# Shaping a minibinder for a mycobacterial SRPBCC family protein

How can a small helical protein grip a surface that mixes greasy side chains with positive charges? This site, on an SRPBCC family protein from Mycobacterium, offers prolines, leucines, valines and aromatic rings, with arginines at one edge. A binder must cover the nonpolar parts without burying polar groups that have no partner.

Target sequence: MPNGVRVEQSRTLPVTPEQAFRGIIEMDVPTMFRRRYGPIPPILNVSGRDSGDWRGTAGQTRVLELGPWGSIRETVVSVDEPHAWVYRITDFNGPLAVLLDKIEAEFLFRPAGTGTRITWRYNMFPRSRVAASALPAFGWFWRGYARQMLEELSSWLVG

Starting binder, 90 residues: SNKELIEEAVEMLDRLLKMDPKKGLENVKFFMMVFGFMPEKIKKLISKAVLKQVRKRKEEVGDLEELNELEDYLKKYMKKMGIDPDSDDN

Folding the sequences together gives this model.
């Protein structure tokens, strides 16, 4: 498979790595993603959970609803609490399906002074050469969207 | 080549138009946004290809309101770029 297009966004919060890790797993996704960024819509709902309560454990999946962009499925790949949470995104049921084969995603949590640096990374695998040429622009919008989410998370965790 | 790039983009657009005709306008707006960073010549060729596919889709499934709105959007977009929507140029 060709290498993906990589993007990331980071923020340092005055919380422990354990608090940051649990915050990412337990956050109310529609609240953290209530803001649109450019063409990227808010996330409206989370559904399709395989094991009942969401715990963010390996193998668990959930479906995120993005309104005009349809839905995506997140599947947890590996967990190294409180240091890393790795998942992938598949089953695009809207226009992202023509751009993306899959996204490999991770959150990393590293001590930073008295707080924690949260890094959110995507490795986006294009469906075609044309999609590959377009993904850097999508990635630029995604970095703003991710910044907005980390701002909402900071407000929620720090108060 | 530019020709190969356009052919691949047209195939991608065709898949978008077949996914959900009721979301056609949003899907084409998404497509035009994604390719809006391409050189002006490529954007003009893509817009012509998009309009052609919308008209073909209307022949296949009829004059759905969503497809009519999409065609009107594309005509306005092309007019702003100085392209005659009814031209048969290649």
């Amino acid at each position: 498979m060709p290498n993906g297009v990589r993007v990331e966004q980071s923020r340092t919060l005055p919380v422990t790595p354990e608090q940051a890790f649990r915050g990412i797993i337990e956050m109310d996704v529609p609240t953290m993603f209530r803001r649109r960024y450019g063409p990227i819509p808010p996330i409206l709902n989370v559904s399709g959970r395989d094991s009942g309560d969401w715990r963010g454990t390996a193998g668990q999946t959930r479906v995120l609803e993005l309104g005009p962009w349809g839905s995506i499925r997140e599947t947890v790949v590996s967990v190294d609490e409180p240091h890393a949470w790795v998942y992938r995104i598949t089953d695009f049921n809207g226009p992202l399906a023509v751009l993306l084969d899959k996204i490999e995603a991770e959150f990393l949590f590293r001590p930073a002074g008295t707080g924690t640096r949260i890094t959110w990374r995507y490795n986006m695998f294009p469906r075609s050469r044309v999609a590959a040429s377009a993904l850097p622009a999508f990635g630029w919008f995604w970095r703003g969207y991710a910044r907005q989410m980390l701002e909402e998370l900071s407000s929620w965790l720090v108060g | 080549s530019n020709k190969e790039l356009i052919e691949e983009a047209v195939e991608m657009l065709d898949r978008l138009l077949k996914m959900d005709p009721k979301k056609g306008l949003e899907n084409v707006k998404f497509f035009m946004m994604v390719f809006g960073f391409m050189p002006e010549k490529i954007k003009k060729l893509i817009s012509k290809a998009v309009l052609k596919q919308v008209r073909k889709r209307k022949e296949e499934v009829g004059d759905l309101e969503e497809l009519n709105e999409l065609e009107d959007y594309l005509k306005k977009y092309m007019k702003k770029m100085g392209i005659d929507p009814d031209s048969d140029d290649n």

Every structure and binding outcome here is a computer prediction, not a measurement. Each design makes substitutions in the template, the best binder so far, and is compared with it.

## The faces of helices 1 and 2

Problem: Binder L5 and F35 rest against target V130, while binder R15 sits near the like-charged target R127. What do L5→K, R15→L and F35→Y do together?

Solution: Computed binding goes down, and no reliable pose emerges. Added polarity near V130 may outweigh any relief from repulsion, but the three effects cannot be separated.

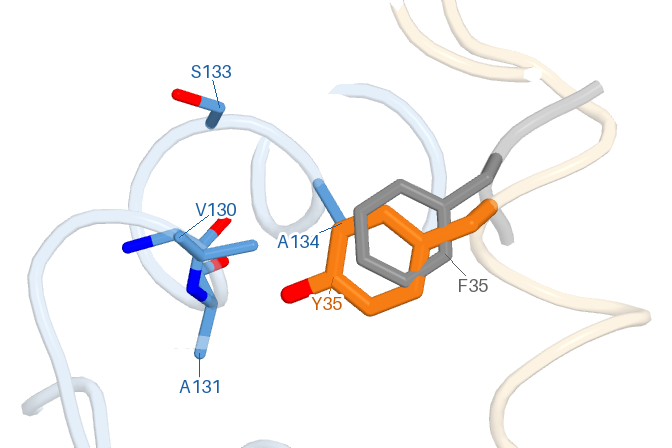
F35→Y near target V130, A131, S133 and A134, with the old side chain gray, the new one orange and target residues blue. Each close-up shows one of several predicted models, with close polar atoms joined by dashes; some don't hold up in repeat predictions, and the text doesn't count them.

Problem: Binder F30 nestles among target W69, P95, L96 and L99. How does F30→Y fare?

Solution: It brings a predicted loss, with no dependable placement. The site probably fits phenylalanine closely, leaving a hydroxyl without room or a partner.

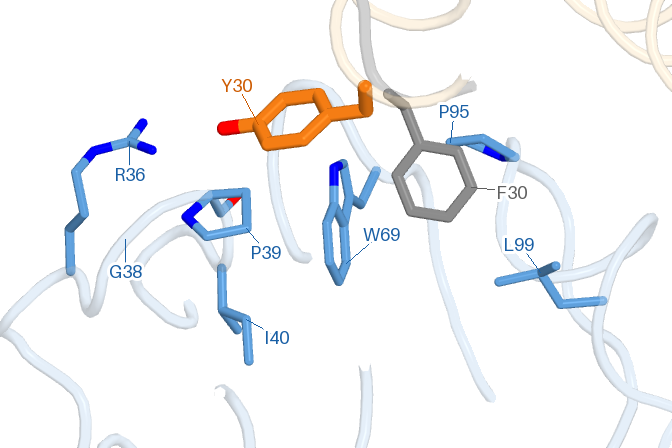
F30→Y, laid onto the earlier pose, near target P39, W69, P95 and L99.

Problem: Binder A9 grazes target V130, F30 occupies its nonpolar site, and F37 lies against target A137 and F141. What follows from A9→S, F30→L and F37→H?

Solution: Computed binding falls and the pose is uncertain. Each substitution gives up nonpolar surface, though none can be blamed alone.

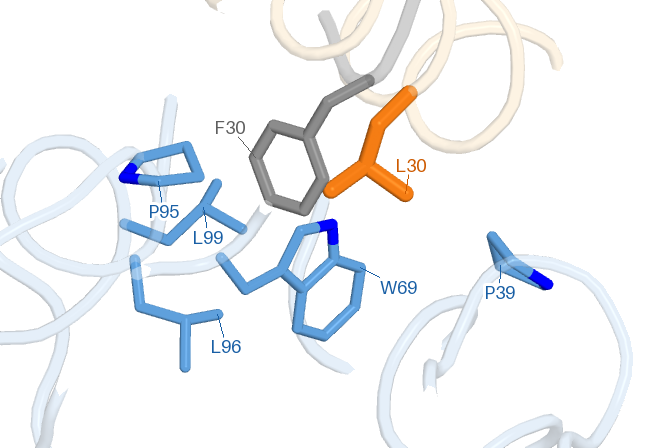
F30→L near target P39, W69, P95, L96 and L99.

Problem: What happens with only F37→W, at the binder's contact with target A137 and F141?

Solution: The result is a predicted loss, without a trustworthy pose. A rigid double ring may be too bulky against this target helix.

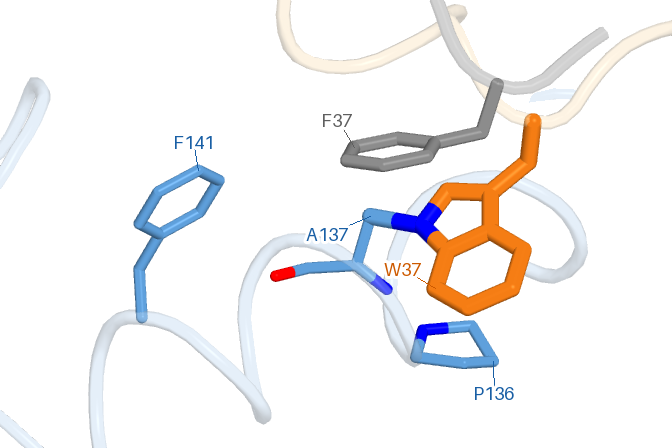
F37→W near target P136, A137 and F141.

## The flanks at target R129 and P39

Problem: Binder E4, in helix 1, only brushes target R129. What does the charge reversal E4→R do?

Solution: Computed binding holds about level, and the template stays. R4 now faces a like charge in R129, but exposed, flexible side chains can probably avoid each other.

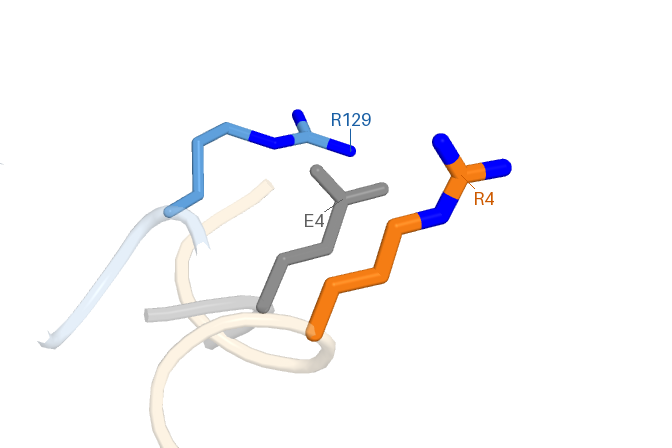
E4→R beside target R129.

Problem: Binder M33, in helix 2, leans on target P39. What comes of M33→F?

Solution: Computed binding goes up, and this design becomes the template. F33 keeps P39 and also reaches target F141, so its flat ring likely covers more of the nonpolar surface.

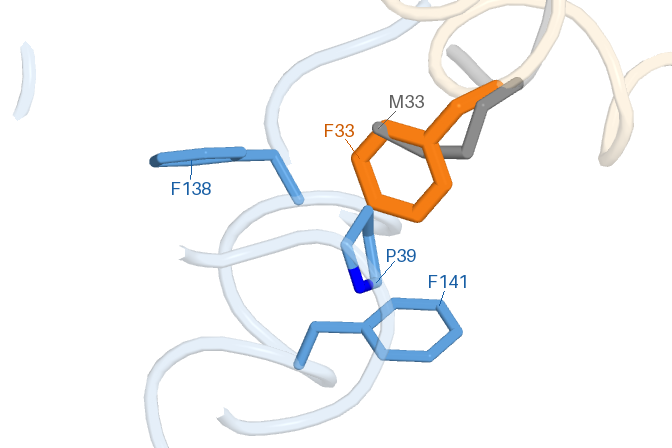
M33→F near target P39, F138 and F141.

## Along helix 1 and its neighbors

Problem: Binder L5 touches target V130, M19 touches target G94, and F30 sits by target W69 and P95. How do L5→F, M19→L and F30→H fare together?

Solution: The predicted loss is large, and no credible pose remains. A polar histidine in a greasy site is a plausible cause, but the other substitutions may contribute.

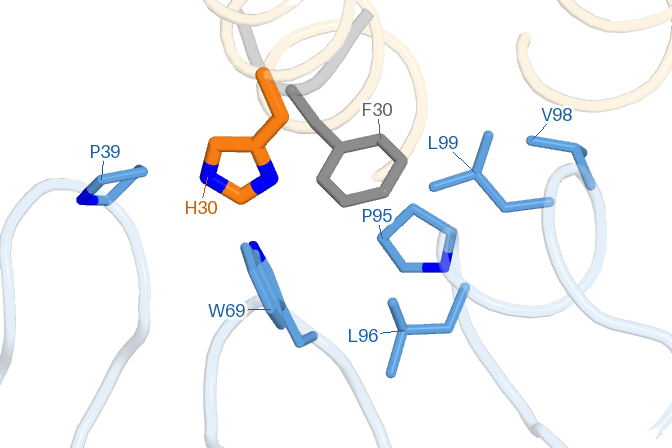
F30→H, laid onto the earlier pose, near target W69, P95, L96 and L99.

Problem: Binder A9 makes only glancing contact with target V130. What does A9→F do?

Solution: Down goes computed binding, with the placement left in doubt. There may be too little room for a ring here.

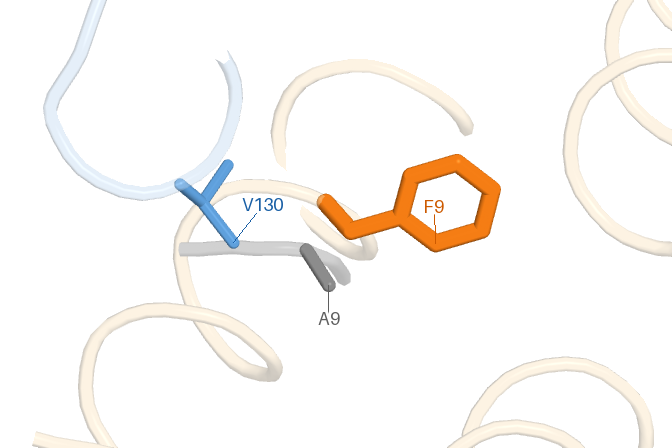
A9→F, laid onto the earlier pose, beside target V130.

Problem: Binder D20, in the loop after helix 1, has no lasting contact with the target. Does D20→N matter?

Solution: It gives a predicted loss. N20 also stays clear of the target, so the contacts offer no explanation.

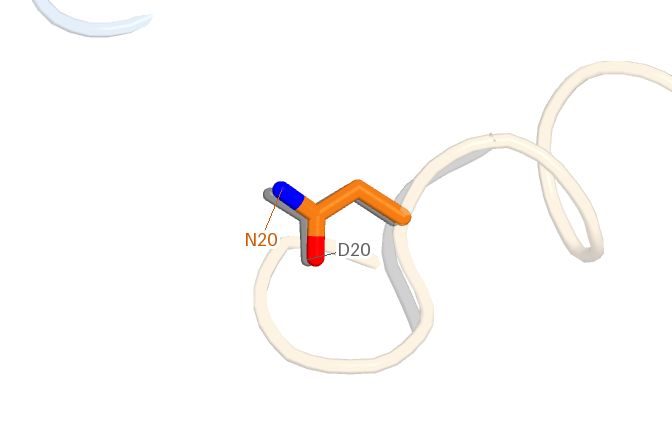
D20→N, with no target residue close enough to draw.

Problem: Binder R15 lies near the positive target R127. What does R15→K change?

Solution: Predicted binding is about the same, so the template keeps R15. K15 skims target V98 and is no longer close to R127, suggesting that this repulsion costs little.

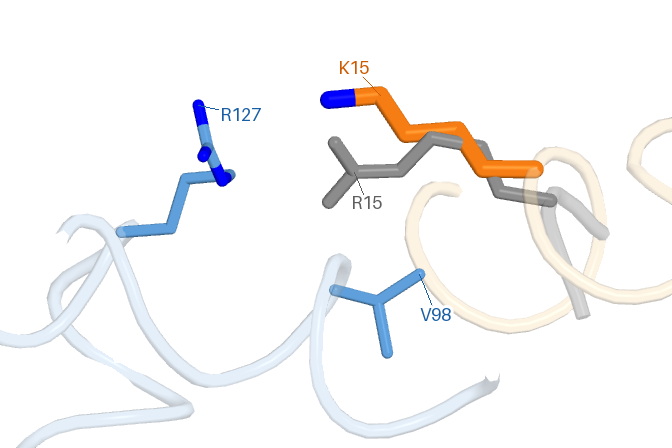
R15→K near target V98 and R127.

## Around target F141 and away from the site

Problem: Binder F37 meets target A137 and F141, while Q53 in helix 3 and K75 in helix 4 make no regular target contact. What do F37→M, Q53→Y and K75→E yield?

Solution: They yield a predicted gain, and all three enter the template. M37 touches target A137, F141 and now F138, while Y53 and E75 stay off the interface. Methionine may bend to fit the surface, but its share of the gain is unknown.

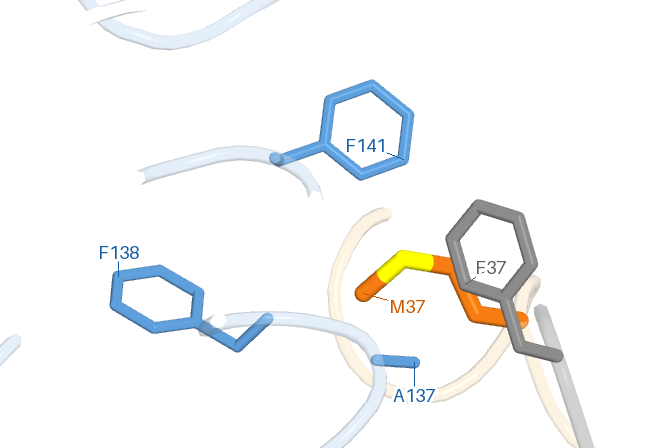
F37→M near target A137, F138 and F141.

Problem: N90, at the binder's C terminus, has no persistent target contact. What does N90→Q do?

Solution: Computed binding scarcely moves, and the substitution is not kept. Q90 stays off the target too, although a salt bridge appears elsewhere between binder E4 and target R129.

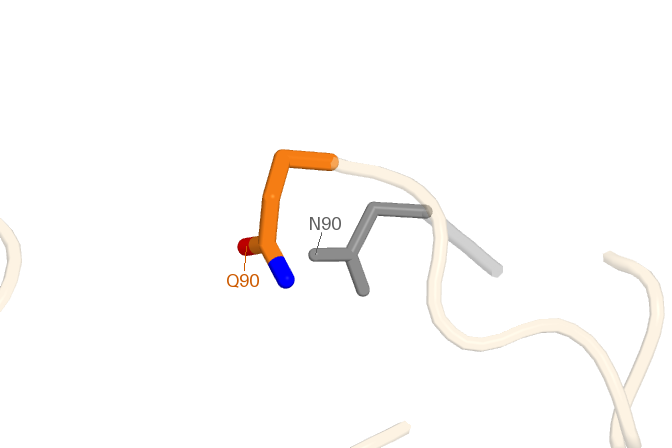
N90→Q, with no target residue close enough to draw.

Problem: In the current template, binder F33 touches target P39, W69, F138 and F141. What is the effect of F33→Y?

Solution: Computed binding drops sharply, leaving no convincing pose. These neighbors accommodate methionine or phenylalanine, so burying a hydroxyl among them is the likely cost.

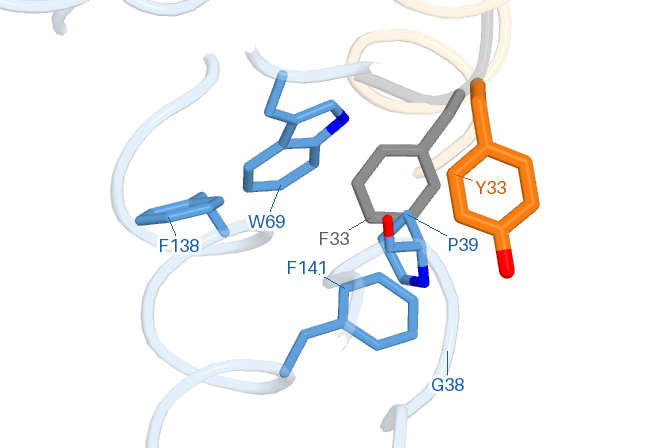
F33→Y near target G38, P39, W69, F138 and F141.

## Across the interface and into helix 3

Problem: Binder E8 lies against target V130, and in the starting design it also forms a salt bridge with target R129. What does E8→R do?

Solution: A large predicted loss follows, and the binder shifts. R8 only grazes target F92 and A97, while binder L5, M12 and L16 lose their contacts with target V130, A131 and V98, respectively. Binder E26 gains a salt bridge to target R36, and F30 reaches target I40 and P41. Repulsion from R129 may be dislodging helix 1.

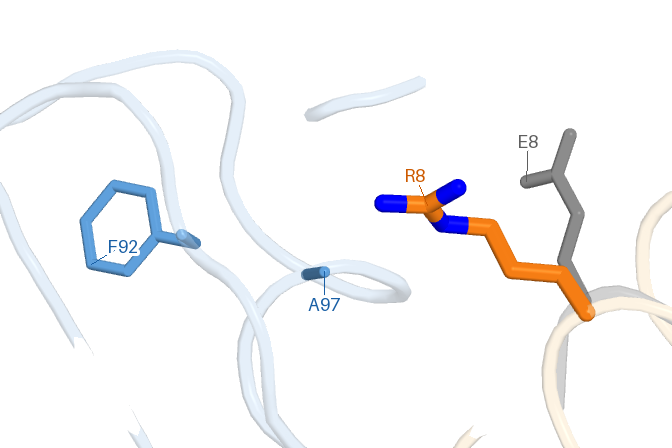
E8→R near target F92 and A97, with the old binder laid onto the new pose.

Problem: Binder L16 covers target P95 and V98. How does L16→A fare?

Solution: Computed binding plunges, and no pose is well supported. Alanine is probably too short to fill the space that leucine occupies.

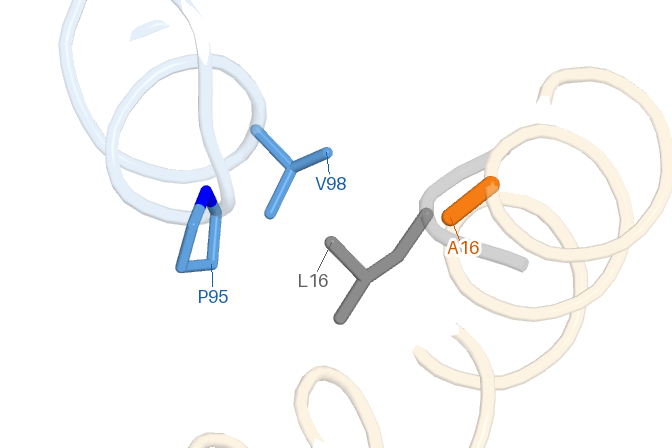
L16→A, laid onto the earlier pose, near target P95 and V98.

Problem: Binder M37 spans target A137, F138 and F141. What comes of M37→I?

Solution: This is a predicted loss. I37 keeps only A137, even as the binder's E4 pairs with target R129 elsewhere. The shorter, branched side chain apparently cannot reach the two rings.

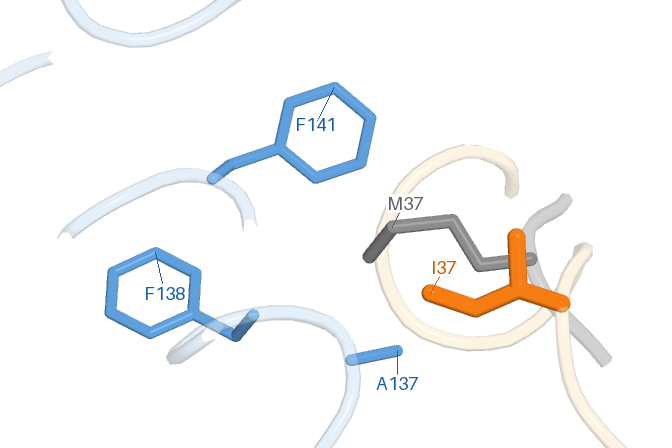
M37→I near target A137, F138 and F141.

Problem: Binder E8 touches target V130, E26 brushes target P68, and F30 contacts target W69, P95 and L96. What do E8→Q, E26→W and F30→W do together?

Solution: Computed binding goes far down, with no reliable pose. The lost charge near target R129 or crowding by either tryptophan could be responsible.

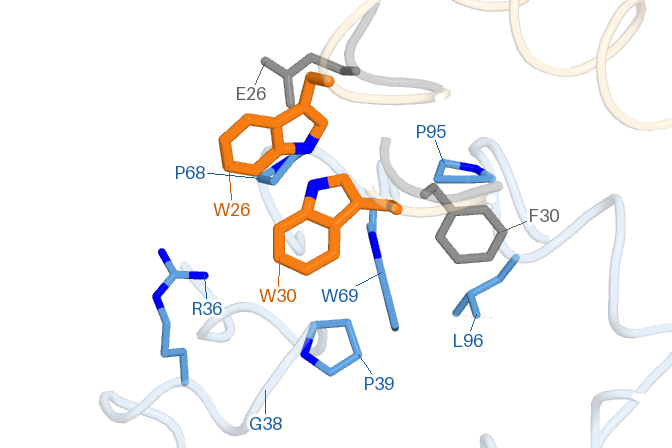
F30→W and E26→W near target P68, W69, P95 and L96.

Problem: Binder V50, in helix 3, makes no consistent contact with the target. What does V50→L do?

Solution: Computed binding rises greatly, and this design becomes the template. L50 stays off the target as well. Elsewhere, binder E4 forms a salt bridge with target R129, L5 meets R129 and E8 meets target S128, while F35 leaves target V130. Leucine may adjust the binder's own packing and so reseat helix 1, but the contacts do not establish this.

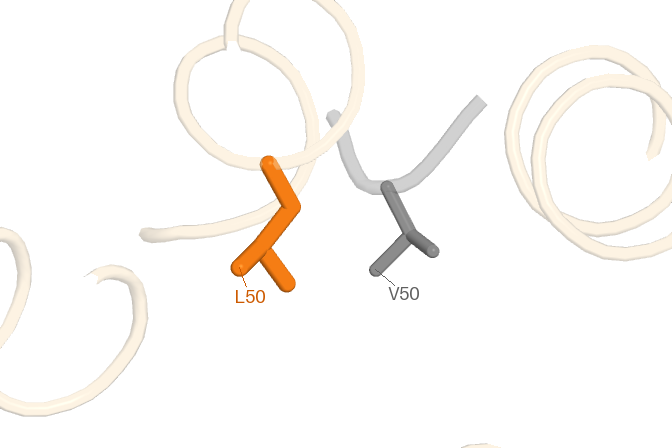
V50→L, with no target residue close enough to draw.

## What the target wants

The best design overall carries M33→F, F37→M, V50→L, Q53→Y and K75→E. It has a confidently modelled interface and shows a large predicted gain over the start.

Final binder: SNKELIEEAVEMLDRLLKMDPKKGLENVKFFMFVFGMMPEKIKKLISKALLKYVRKRKEEVGDLEELNELEDYLEKYMKKMGIDPDSDDN

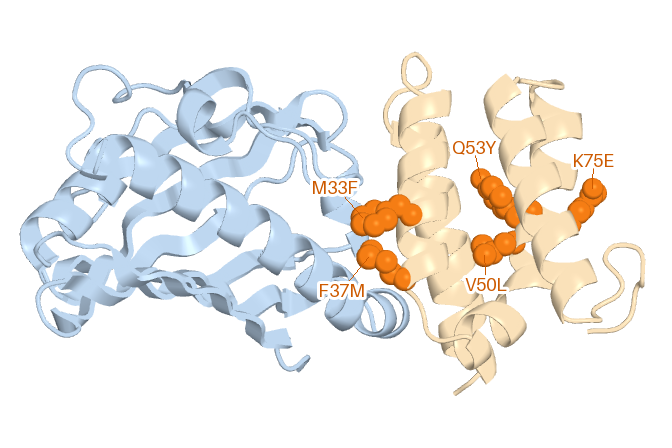
The final complex, with the target pale blue, the binder pale orange and side chains that differ from the start as orange spheres.

The predictions favor a closely fitted nonpolar face. On binder helix 2, that means phenylalanine at 30 against target W69, P95, L96 and L99, and phenylalanine at 33 against target P39, W69, F138 and F141. At binder position 37, flexible methionine reaches target A134, A137, F138 and F141. On helix 1, leucine at 16 covers target P95 and V98, supported by binder L5, M12 and M19.

At the charged edge, they favor glutamate at binder position 8, which forms a salt bridge with target R129 and hydrogen bonds to the backbone of R129 and V130. Binder position 4 appears more forgiving, and 15 accepts arginine or lysine. Away from the interface, leucine at 50 and aspartate at 20 are preferred.

The choices predicted to weaken binding, and so to avoid, are tyrosine at binder position 30 or 33, arginine at 8, phenylalanine at 9, alanine at 16, and tryptophan or isoleucine at 37.